Sequence changes in a nanobody designed against Proteus myxofaciens TonB

The target was protein TonB from Proteus myxofaciens.

Target sequence: MGCTHQTTQNTTLEGAINNDNALPLKRPKAIVQPLPGYPVKAYFQKIEGSLNIKFDIDEKGMTQNIRIKESPLIDIFGLEVIKTIEKWRYEPGEPVKDHIVIIEFNMRK

Starting nanobody (VHH) sequence, numbered sequentially like the target: QVQLVESGGGLVRPGGSLRLSCAASGSDNKRHKMGWYRQAPGKQRELVARITDDGSIIYADSVKGRFTISRDNAKNAVYLQMNSLKPEDTAVYYCNAPEDEDDGFFYWGQGTQVTVSS

Co-folded model of the target and the binder:
Amino acid sequence: MGCTHQTTQNTTLEGAINNDNALPLKRPKAIVQPLPGYPVKAYFQKIEGSLNIKFDIDEKGMTQNIRIKESPLIDIFGLEVIKTIEKWRYEPGEPVKDHIVIIEFNMRK
Amino acid sequence: QVQLVESGGGLVRPGGSLRLSCAASGSDNKRHKMGWYRQAPGKQRELVARITDDGSIIYADSVKGRFTISRDNAKNAVYLQMNSLKPEDTAVYYCNAPEDEDDGFFYWGQGTQVTVSS
């Protein structure tokens, strides 16, 4: 935390939160959720942006049916994002349909 | 729930032909607007061909007359016949389909590599 510098990979995950009407909707709990790497070419070209991704979480906690909101950034980040989300694991026994996450690629300065 | 799998890519010499296939599993209601896109190294993904809701077909100018998109509804599959291939057609080719809800999300396949080289 203190002087530890963030790595050269500048990705952040914003949790996709169901908009609760002040009711406690149970959000899926990730067990394994690595962040995607910054594609090398995009990093050197300083390309930034976000992708909205939708997927289901099955009974075993595995991600299924990955869909990406249309964006010109799919060409740059989409493959890395899909490969990463395929590795995510959630708590078993709490399946969810149409869970949305936002993955942001930004350059720190 | 829809899963898209592309196949049929490979290495071919200029002037050659390849036929790409995209098989979809799931409800057939979700596949009537399937399309083919490609992404060459260092370039953005671009539309190659798309079948619209009314059955009309849109081609990128760079492939008109050489590529033909078709669909087999019984097999839930779309095809891209690529003739007279050129080195600039080298790319990873992806198929896509929108989800039923018109909210701007698309299913995408993993892609199949096409390389046109002497």
């Amino acid at each position: 935390m203190g002087c530890t510098h963030q790595t050269t990979q500048n990705t952040t995950l914003e949790g996709a939160i169901n908009n609760d009407n002040a009711l406690p909707l149970k959000r899926p709990k990730a067990i394994v959720q690595p962040l995607p790497g910054y594609p090398v070419k995009a990093y050197f070209q300083k390309i930034e942006g976000s992708l909205n991704i939708k997927f289901d979480i099955d009974e075993k906690g595995m991600t299924q049916n990955i869909r990406i909101k249309e964006s010109p950034l799919i060409d740059i980040f989409g493959l890395e994002v899909i490969k990463t989300i395929e590795k995510w694991r959630y708590e078993p026994g709490e399946p969810v349909k149409d869970h949305i996450v936002i993955i942001e690629f930004n350059m720190r300065k | 729930q829809v899963q898209l799998v592309e196949s049929g890519g490979g290495l071919v010499r200029p002037g050659g032909s390849l036929r790409l296939s995209c098989a979809a599993s799931g409800s057939d209601n979700k596949r009537h607007k399937m399309g083919w896109y490609r992404q060459a190294p260092g370039k953005q993904r671009e539309l190659v061909a798309r079948i619209t809701d009314d059955g009309s077909i849109i081609y990128a100018d760079s492939v008109k007359g050489r590529f033909t998109i078709s669909r087999d509804n019984a097999k839930n599959a779309v095809y891209l016949q690529m003739n007279s291939l050129k080195p600039e057609d080298t790319a990873v080719y992806y198929c896509n389909a929108p989800e039923d809800e018109d909210d701007g999300f698309f299913y995408w396949g993993q892609g199949t590599q096409v390389t046109v080289s002497s």

All structures and effects on binding described here were computed by a structure prediction model, and none was measured in the laboratory.

In trial 1, the p.Phe106Ile and p.Tyr107Asn variant was predicted to engage the target more weakly than the starting design, which served as the initial reference. The changes replaced neighboring aromatic residues in the binder's CDR3 loop with a branched aliphatic side chain and a small amide. Neither design could be placed reliably on the target, so contacts could not explain the difference. The changes were discarded.

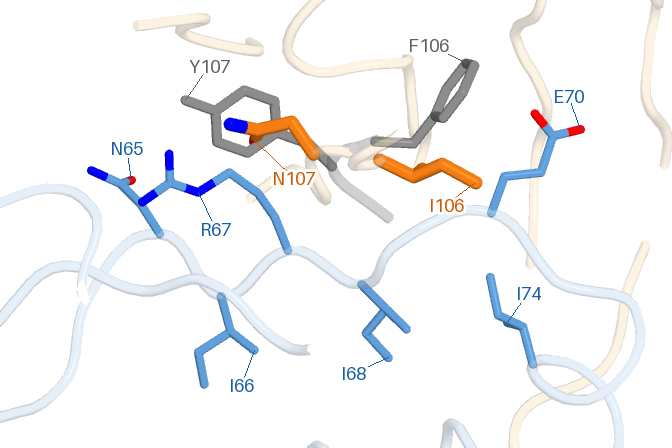
Binder changes p.Phe106Ile and p.Tyr107Asn, with old side chains in gray, new ones in orange and target residues, including Arg67, Ile68, Glu70 and Ile74, in blue. Here and below, any dashes link polar atoms that lie close in one sampled model; the description keeps to bonds found in a majority of the models.

With p.Phe105Leu and p.Tyr107Phe, the binder in trial 2 was predicted to grip the target less well than the reference. CDR3 lost an aromatic ring at position 105 and a hydroxyl at position 107. The binding arrangement was uncertain both before and after, leaving the decline unexplained, and the starting design remained the reference.

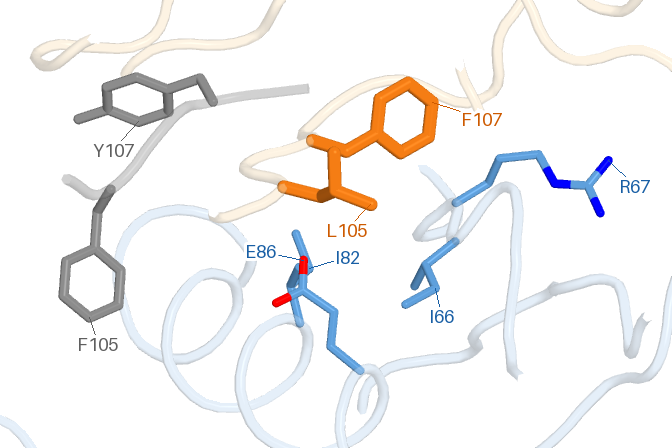
Changes p.Phe105Leu and p.Tyr107Phe with target Ile66, Arg67, Ile82 and Glu86, the old binder superimposed on the new pose.

Trial 3 introduced p.Pro98Leu and p.Phe105Trp, and predicted affinity improved. The binder, previously without a dependable placement, now adopted a defined one. In CDR3, Leu98 rested against target Glu70, while Trp105 lay across the target strand segments Asn52 to Lys54 and Arg67 to Lys69. The broad indole plausibly suited the long aliphatic stems of lysine and arginine, and removing proline may have freed the backbone, although neither change was tested alone. Both entered the reference.

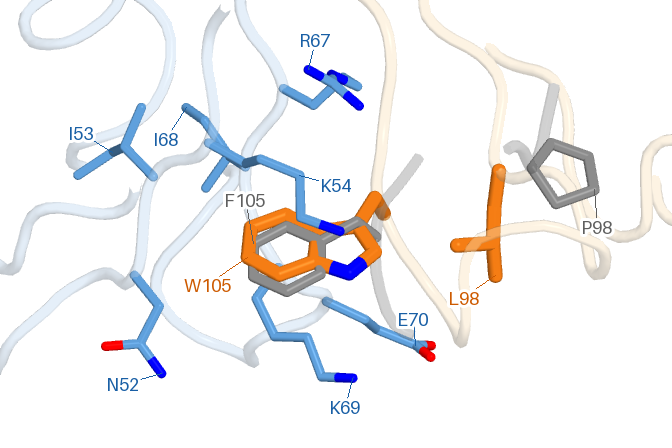
Changes p.Pro98Leu and p.Phe105Trp with target Asn52 to Lys54 and Arg67 to Glu70.

In trial 4, p.Asp103Phe was predicted to make the binder far less potent at binding than the reference. Asp103 in CDR3 had formed a hydrogen bond from its backbone to target Lys69, whereas the variant had no reliable placement. Phenylalanine offers the same backbone groups, so its bulk or the loss of negative charge near a lysine may have been responsible. The change was dropped.

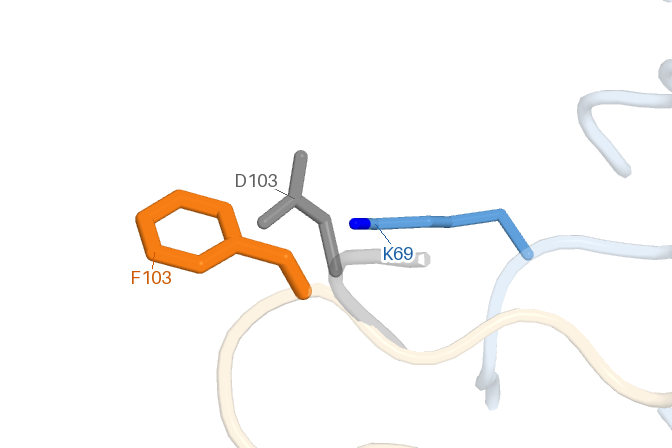
Change p.Asp103Phe with target Lys69.

In trial 5, the modelled engagement of the p.Arg50Thr and p.Leu98Met variant weakened relative to the reference. Binder Arg50, in CDR2, had formed a salt bridge with Asp75 on a target helix, and Leu98 had contacted target Glu70. After the changes, the geometry of the complex became uncertain. Short, neutral threonine cannot replace an arginine in an ion pair, a plausible cost, but methionine may also have contributed. Neither change was kept.

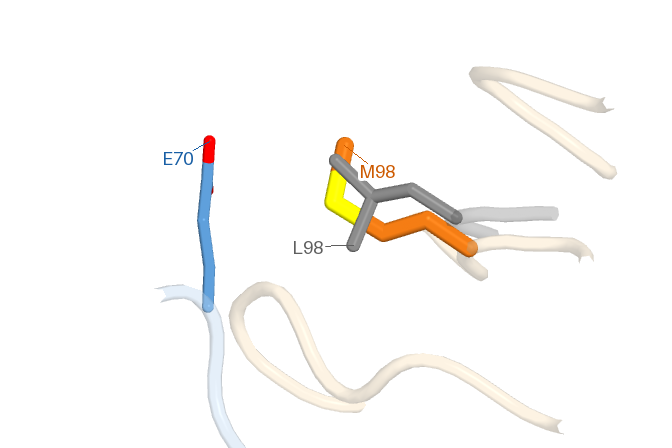
Change p.Leu98Met with target Glu70.

With p.Asp103Gly and p.Phe106Tyr, the binder in trial 6 was predicted to grip the target far better. The backbone hydrogen bond from position 103 to target Lys69 gave way to a glancing contact. Tyr106, like the phenylalanine before it, made a main-chain hydrogen bond with target Ile68 and lay against Glu70 and Ile74. Elsewhere, binder Asp102 gained a salt bridge with target Lys54, and binder Gln1 met target Asn65. Glycine may have let CDR3 turn more favorably, but its effect could not be separated from that of the added hydroxyl. This variant became the reference.

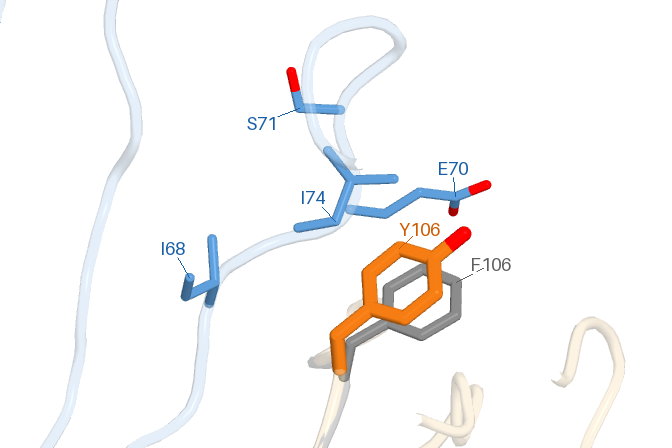
Change p.Phe106Tyr with target Ile68, Glu70, Ser71 and Ile74.

Trial 7 introduced p.Leu98Tyr, and predicted affinity worsened greatly. Tyrosine still touched target Glu70, as leucine had, but the salt bridge from binder Lys33 to that glutamate disappeared, as did the contact between binder Leu47 and target Asp75. The larger ring may have displaced neighboring parts of the interface while preserving its own contact. Leu98 was retained.

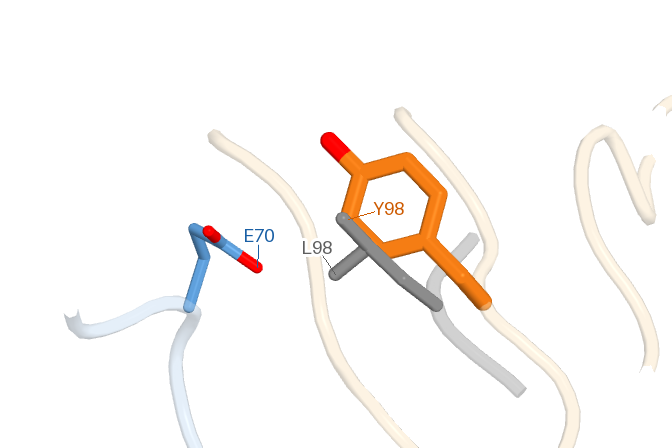
Change p.Leu98Tyr with target Glu70.

In trial 8, p.Leu98Glu and p.Trp105Phe were predicted to render the design a much weaker binder than the reference. Leu98 had adjoined target Glu70, and Trp105 had covered target Ile53, Lys54 and Arg67 to Lys69, but the variant could not be positioned with confidence. A carboxylate beside Glu70 would be expected to repel it, and a phenyl ring offers less surface than an indole. Either could have mattered, and both changes were discarded.

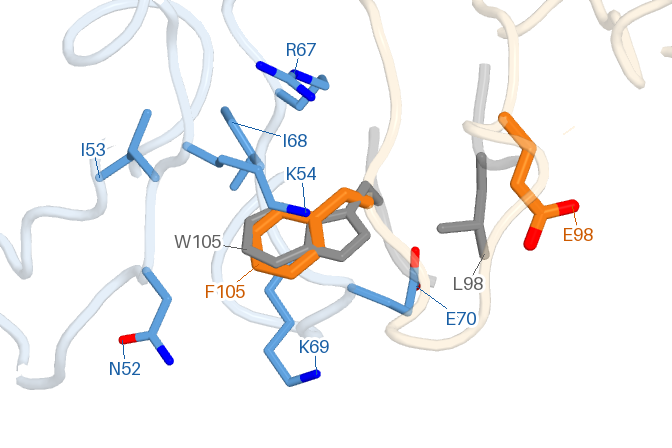
Changes p.Leu98Glu and p.Trp105Phe with target Asn52 to Lys54 and Arg67 to Glu70.

In trial 9, the computed engagement of the p.Leu98Met and p.Asp102Met variant fell sharply. Met98 preserved the contact with target Glu70, but Met102 found no stable partner in place of the salt bridge to target Lys54. Binder Leu47 also parted from target Asp75. Loss of the charge pair was a reasonable explanation, though not one the trial isolated. The reference was unchanged.

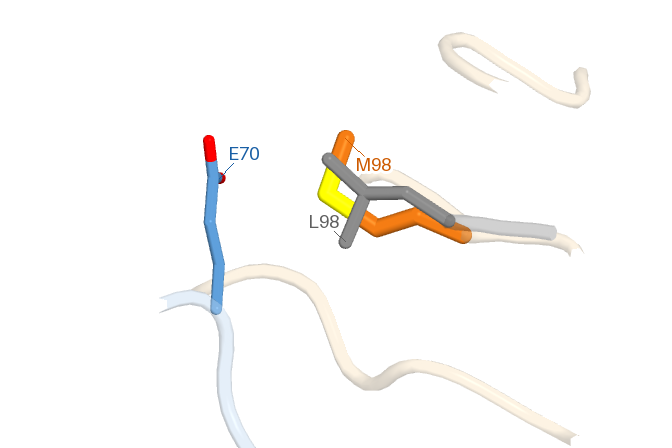
Change p.Leu98Met with target Glu70.

With p.Asn29Leu, the binder in trial 10 was expected to hold the target less well. This CDR1 position made no persistent target contact as either a polar or a hydrophobic residue, and binder framework residue Gln44 even gained a contact with target Pro39. The contacts therefore did not account for the decline. Asn29 was retained.

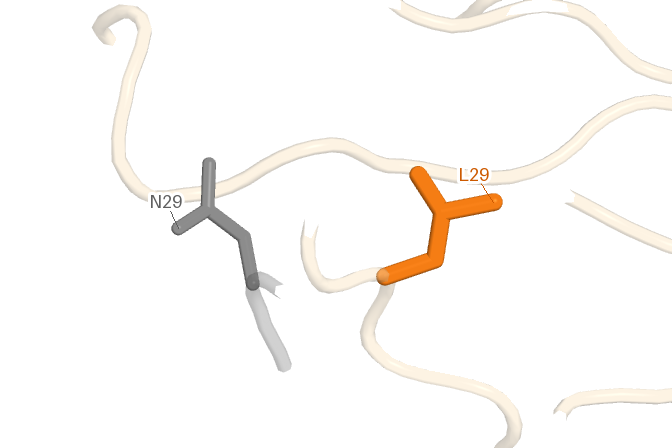
Change p.Asn29Leu, with the old binder superimposed on the new pose and no target residue near enough to draw.

Trial 11 introduced p.His32Gly, and predicted affinity improved. Neither histidine nor glycine at this CDR1 position touched the target consistently, but binder framework residue Trp108 gained a contact with target Ile68. The benefit was presumably indirect, with removal of the imidazole perhaps giving nearby loops room to settle. The change was carried into the reference.

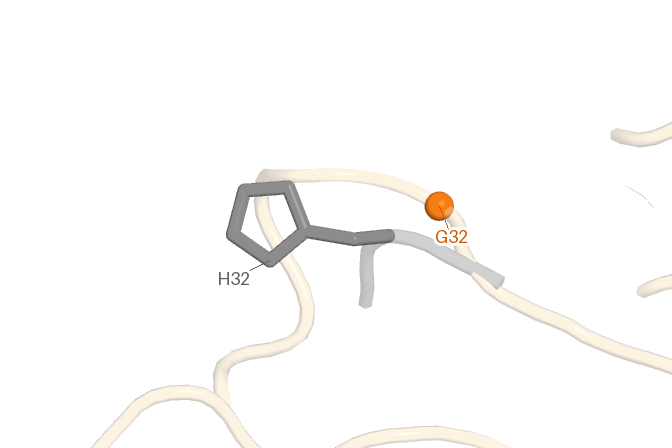
Change p.His32Gly, with no target residue near enough to draw.

In trial 12, p.Arg31Ile and p.Ile57Thr were predicted to leave the binder about as potent at binding as the reference. These positions, in CDR1 and CDR2 respectively, had no lasting target contact before or after. Packing was lost between binder Arg50, Trp105 and Trp108 and target Asp75, Asn52 and Ile68, respectively, which suggested that not every such contact was decisive. The changes were not adopted.

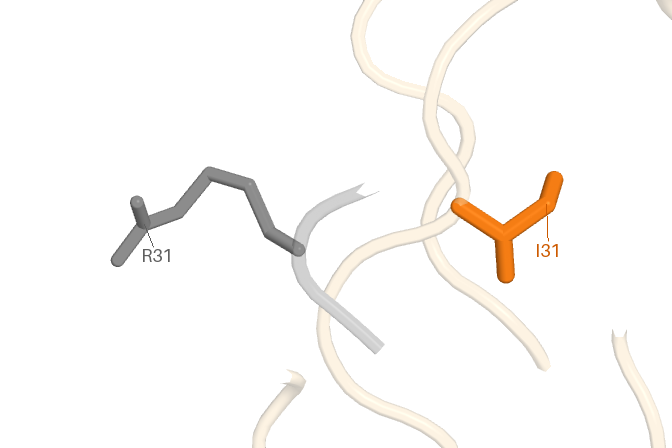
Change p.Arg31Ile, with the old binder overlaid on the new pose and no target residue within drawing range.

In trial 13, the predicted engagement of the p.Lys30Asn and p.Asp100Leu variant faded. The binder lost a positive charge in CDR1 and a negative one in CDR3, but neither the old nor the new residues made sustained contact with the target. The interface offered no direct explanation, and the reference stood.

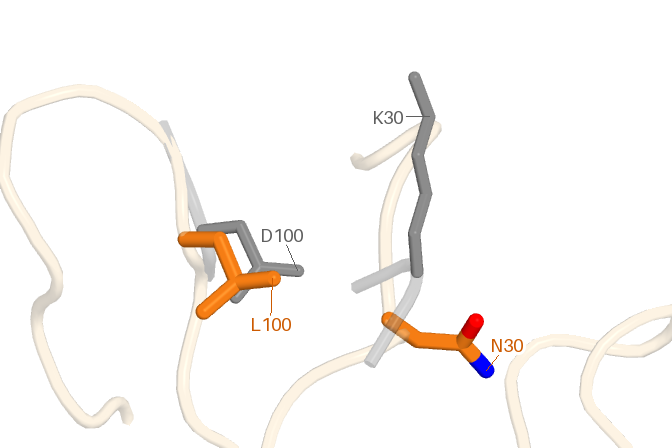
Changes p.Lys30Asn and p.Asp100Leu, with the old binder overlaid on the new pose and no target residue close enough to show.

With p.Tyr106Asp and p.Tyr107Glu, the binder in trial 14 was predicted to grip the target far less well. Tyr106 had paired with the backbone of target Ile68 and contacted Glu70 and Ile74, while Tyr107 had leaned on target Arg67. The variant sat differently on the target, and neither acidic residue kept a stable contact. Although glutamate could in principle pair with arginine, this stretch of CDR3 appeared to need aromatic surface more than negative charge. Both tyrosines were retained.

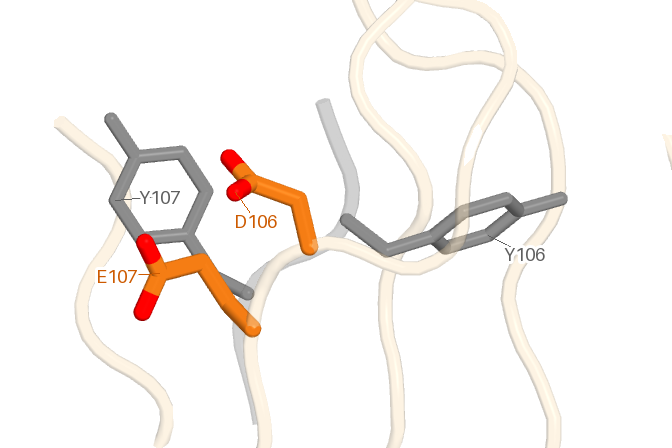
Changes p.Tyr106Asp and p.Tyr107Glu, with the old binder superimposed on the new pose and no target residue near enough to draw.

Trial 15 introduced p.Asp53Leu and p.Gly104Lys, and computed affinity worsened substantially. Binder Asp53, in CDR2, had lain near the similarly charged target Glu70, whereas Leu53 had no regular partner. In CDR3, Lys104 kept the main-chain hydrogen bond that glycine had made with Glu70 and added packing against it. However, binder Trp105 lost contact with target Asn52, and binder Trp108 with target Ile68. A side chain at position 104 may have strained the loop enough to outweigh any relief of repulsion, though leucine could also have been costly. Both changes were dropped.

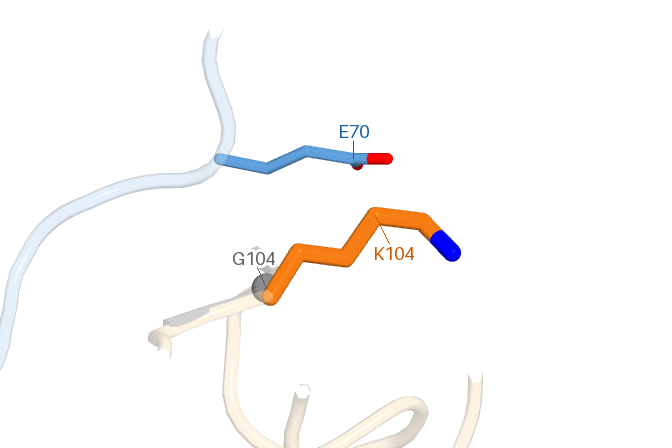
Change p.Gly104Lys with target Glu70.

In trial 16, p.Asp102Glu and p.Gly104Lys were predicted to make binding far weaker than for the reference. Despite its conserved charge, Glu102 lost the salt bridge to target Lys54 and only grazed target Arg67, suggesting that side-chain length mattered. Lys104 again retained the backbone bond and lay against target Glu70. Its presence in another large decline cast suspicion on it, but it was never tested alone. The reference was unchanged.

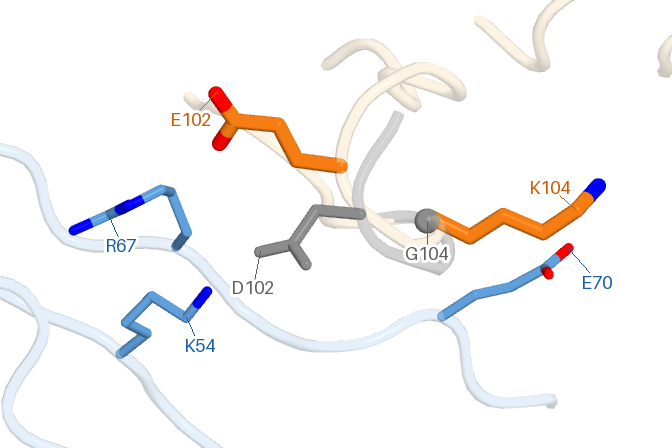
Changes p.Asp102Glu and p.Gly104Lys with target Lys54, Arg67 and Glu70.

In trial 17, the modelled engagement of the p.Gly104Gln and p.Trp105His variant dropped steeply. In the reference, Gly104 bonded to the backbone of target Glu70 and Trp105 spanned the adjacent target strands, whereas the variant had no dependable binding arrangement. Glutamine permits fewer backbone conformations than glycine, and histidine is smaller and more polar than tryptophan, so either might have undermined this anchor. Neither was kept.

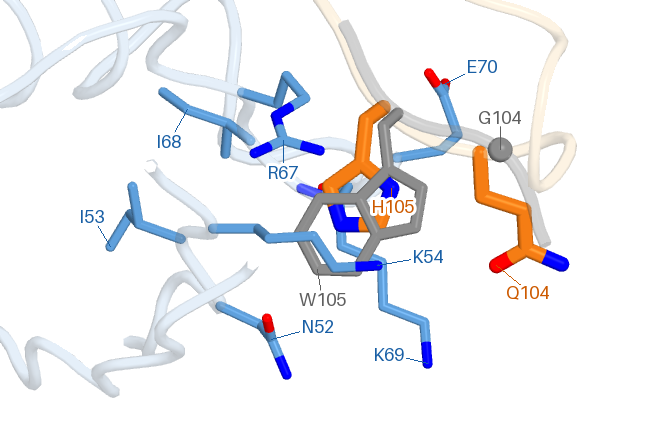
Changes p.Gly104Gln and p.Trp105His with target Asn52 to Lys54 and Arg67 to Glu70.

With p.Gly103Arg, the binder in trial 18 was predicted to hold the target much less well. In the current reference, the backbone of Gly103 formed a hydrogen bond to target Lys69, and arginine preserved it, so contacts alone did not explain the result. Reduced flexibility or a positive charge near the lysine may have contributed. Together with trial 4, this suggested that position 103 tolerated large side chains poorly. Glycine was retained.

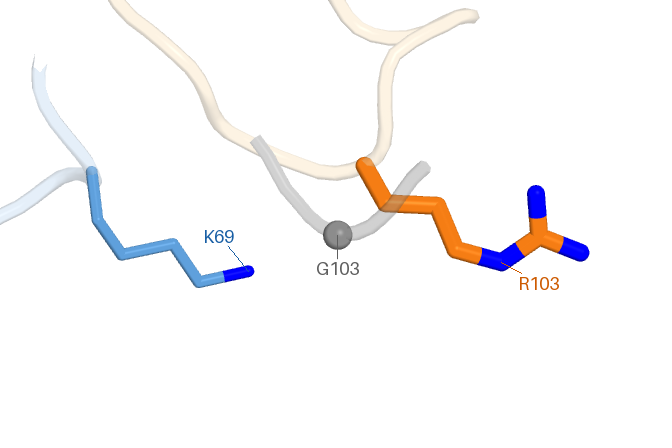
Change p.Gly103Arg with target Lys69.

Trial 19 introduced p.Arg50Ile and p.Asp53Pro, and predicted affinity worsened greatly. Arg50 had supplied both packing and a salt bridge to target Asp75, and Asp53 had sat near target Glu70, but neither replacement kept a target contact. Binder Lys33 also lost its salt bridge to Glu70, while binder Arg45 and Leu47 separated from target Lys83 and Asp75, respectively. As in trial 5, the result was consistent with a need for arginine, although proline may also have distorted CDR2. The changes were discarded.

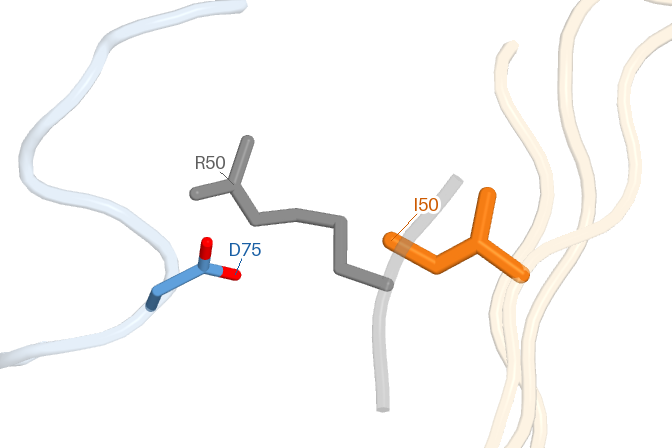
Change p.Arg50Ile with target Asp75.

The best design overall was the reference established in trial 11, carrying p.His32Gly, p.Pro98Leu, p.Asp103Gly, p.Phe105Trp and p.Phe106Tyr. It was predicted to bind far better than the starting design, and its interface was modelled with confidence.

Final sequence: QVQLVESGGGLVRPGGSLRLSCAASGSDNKRGKMGWYRQAPGKQRELVARITDDGSIIYADSVKGRFTISRDNAKNAVYLQMNSLKPEDTAVYYCNALEDEDGGWYYWGQGTQVTVSS

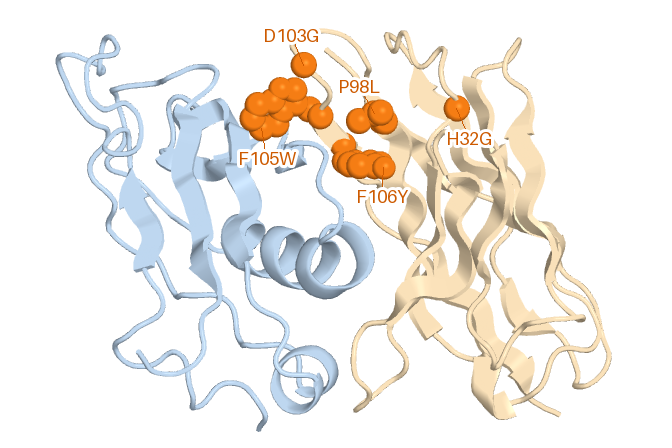
The whole final complex, with the target in pale blue, the binder in pale orange and side chains that differ from the start as orange spheres.

Taken together, the predictions favored a CDR3 that paired its backbone with the target, through binder Gly104 to target Glu70 and binder Tyr106 to target Ile68, supported by a hydrogen bond from Gly103 to target Lys69. The preferred pattern was glycine at positions 103 and 104 followed by large aromatic residues. Binder Trp105 covered the target strands, Tyr106 met target Glu70 and Ile74, and Tyr107 met target Arg67. Framework Trp108 lay against target Ile68 and the helical face formed by Ile74, Gly78, Leu79 and Ile82.

Around this core, the predictions favored complementary charges, with binder Lys33, Arg45 and Arg50 opposite target Glu70, Glu80 and Asp75, respectively, and the short acidic Asp102 opposite target Lys54. Leucine was the preferred residue at binder position 98, and glycine at position 32 helped without a stable contact of its own. The binder framework also contributed, through Tyr37 and Leu47 at target Asp75 and Tyr94 at target Leu79 and Lys83, although these residues, like Lys33, Arg45 and Trp108, were never varied.

On the evidence of single changes, the predictions argued against large side chains at binder position 103, tyrosine at 98 and leucine at 29. Less directly, paired changes argued against replacing Arg50, Asp102 or Gly104, shrinking Trp105, or placing acidic residues at positions 98, 106 and 107.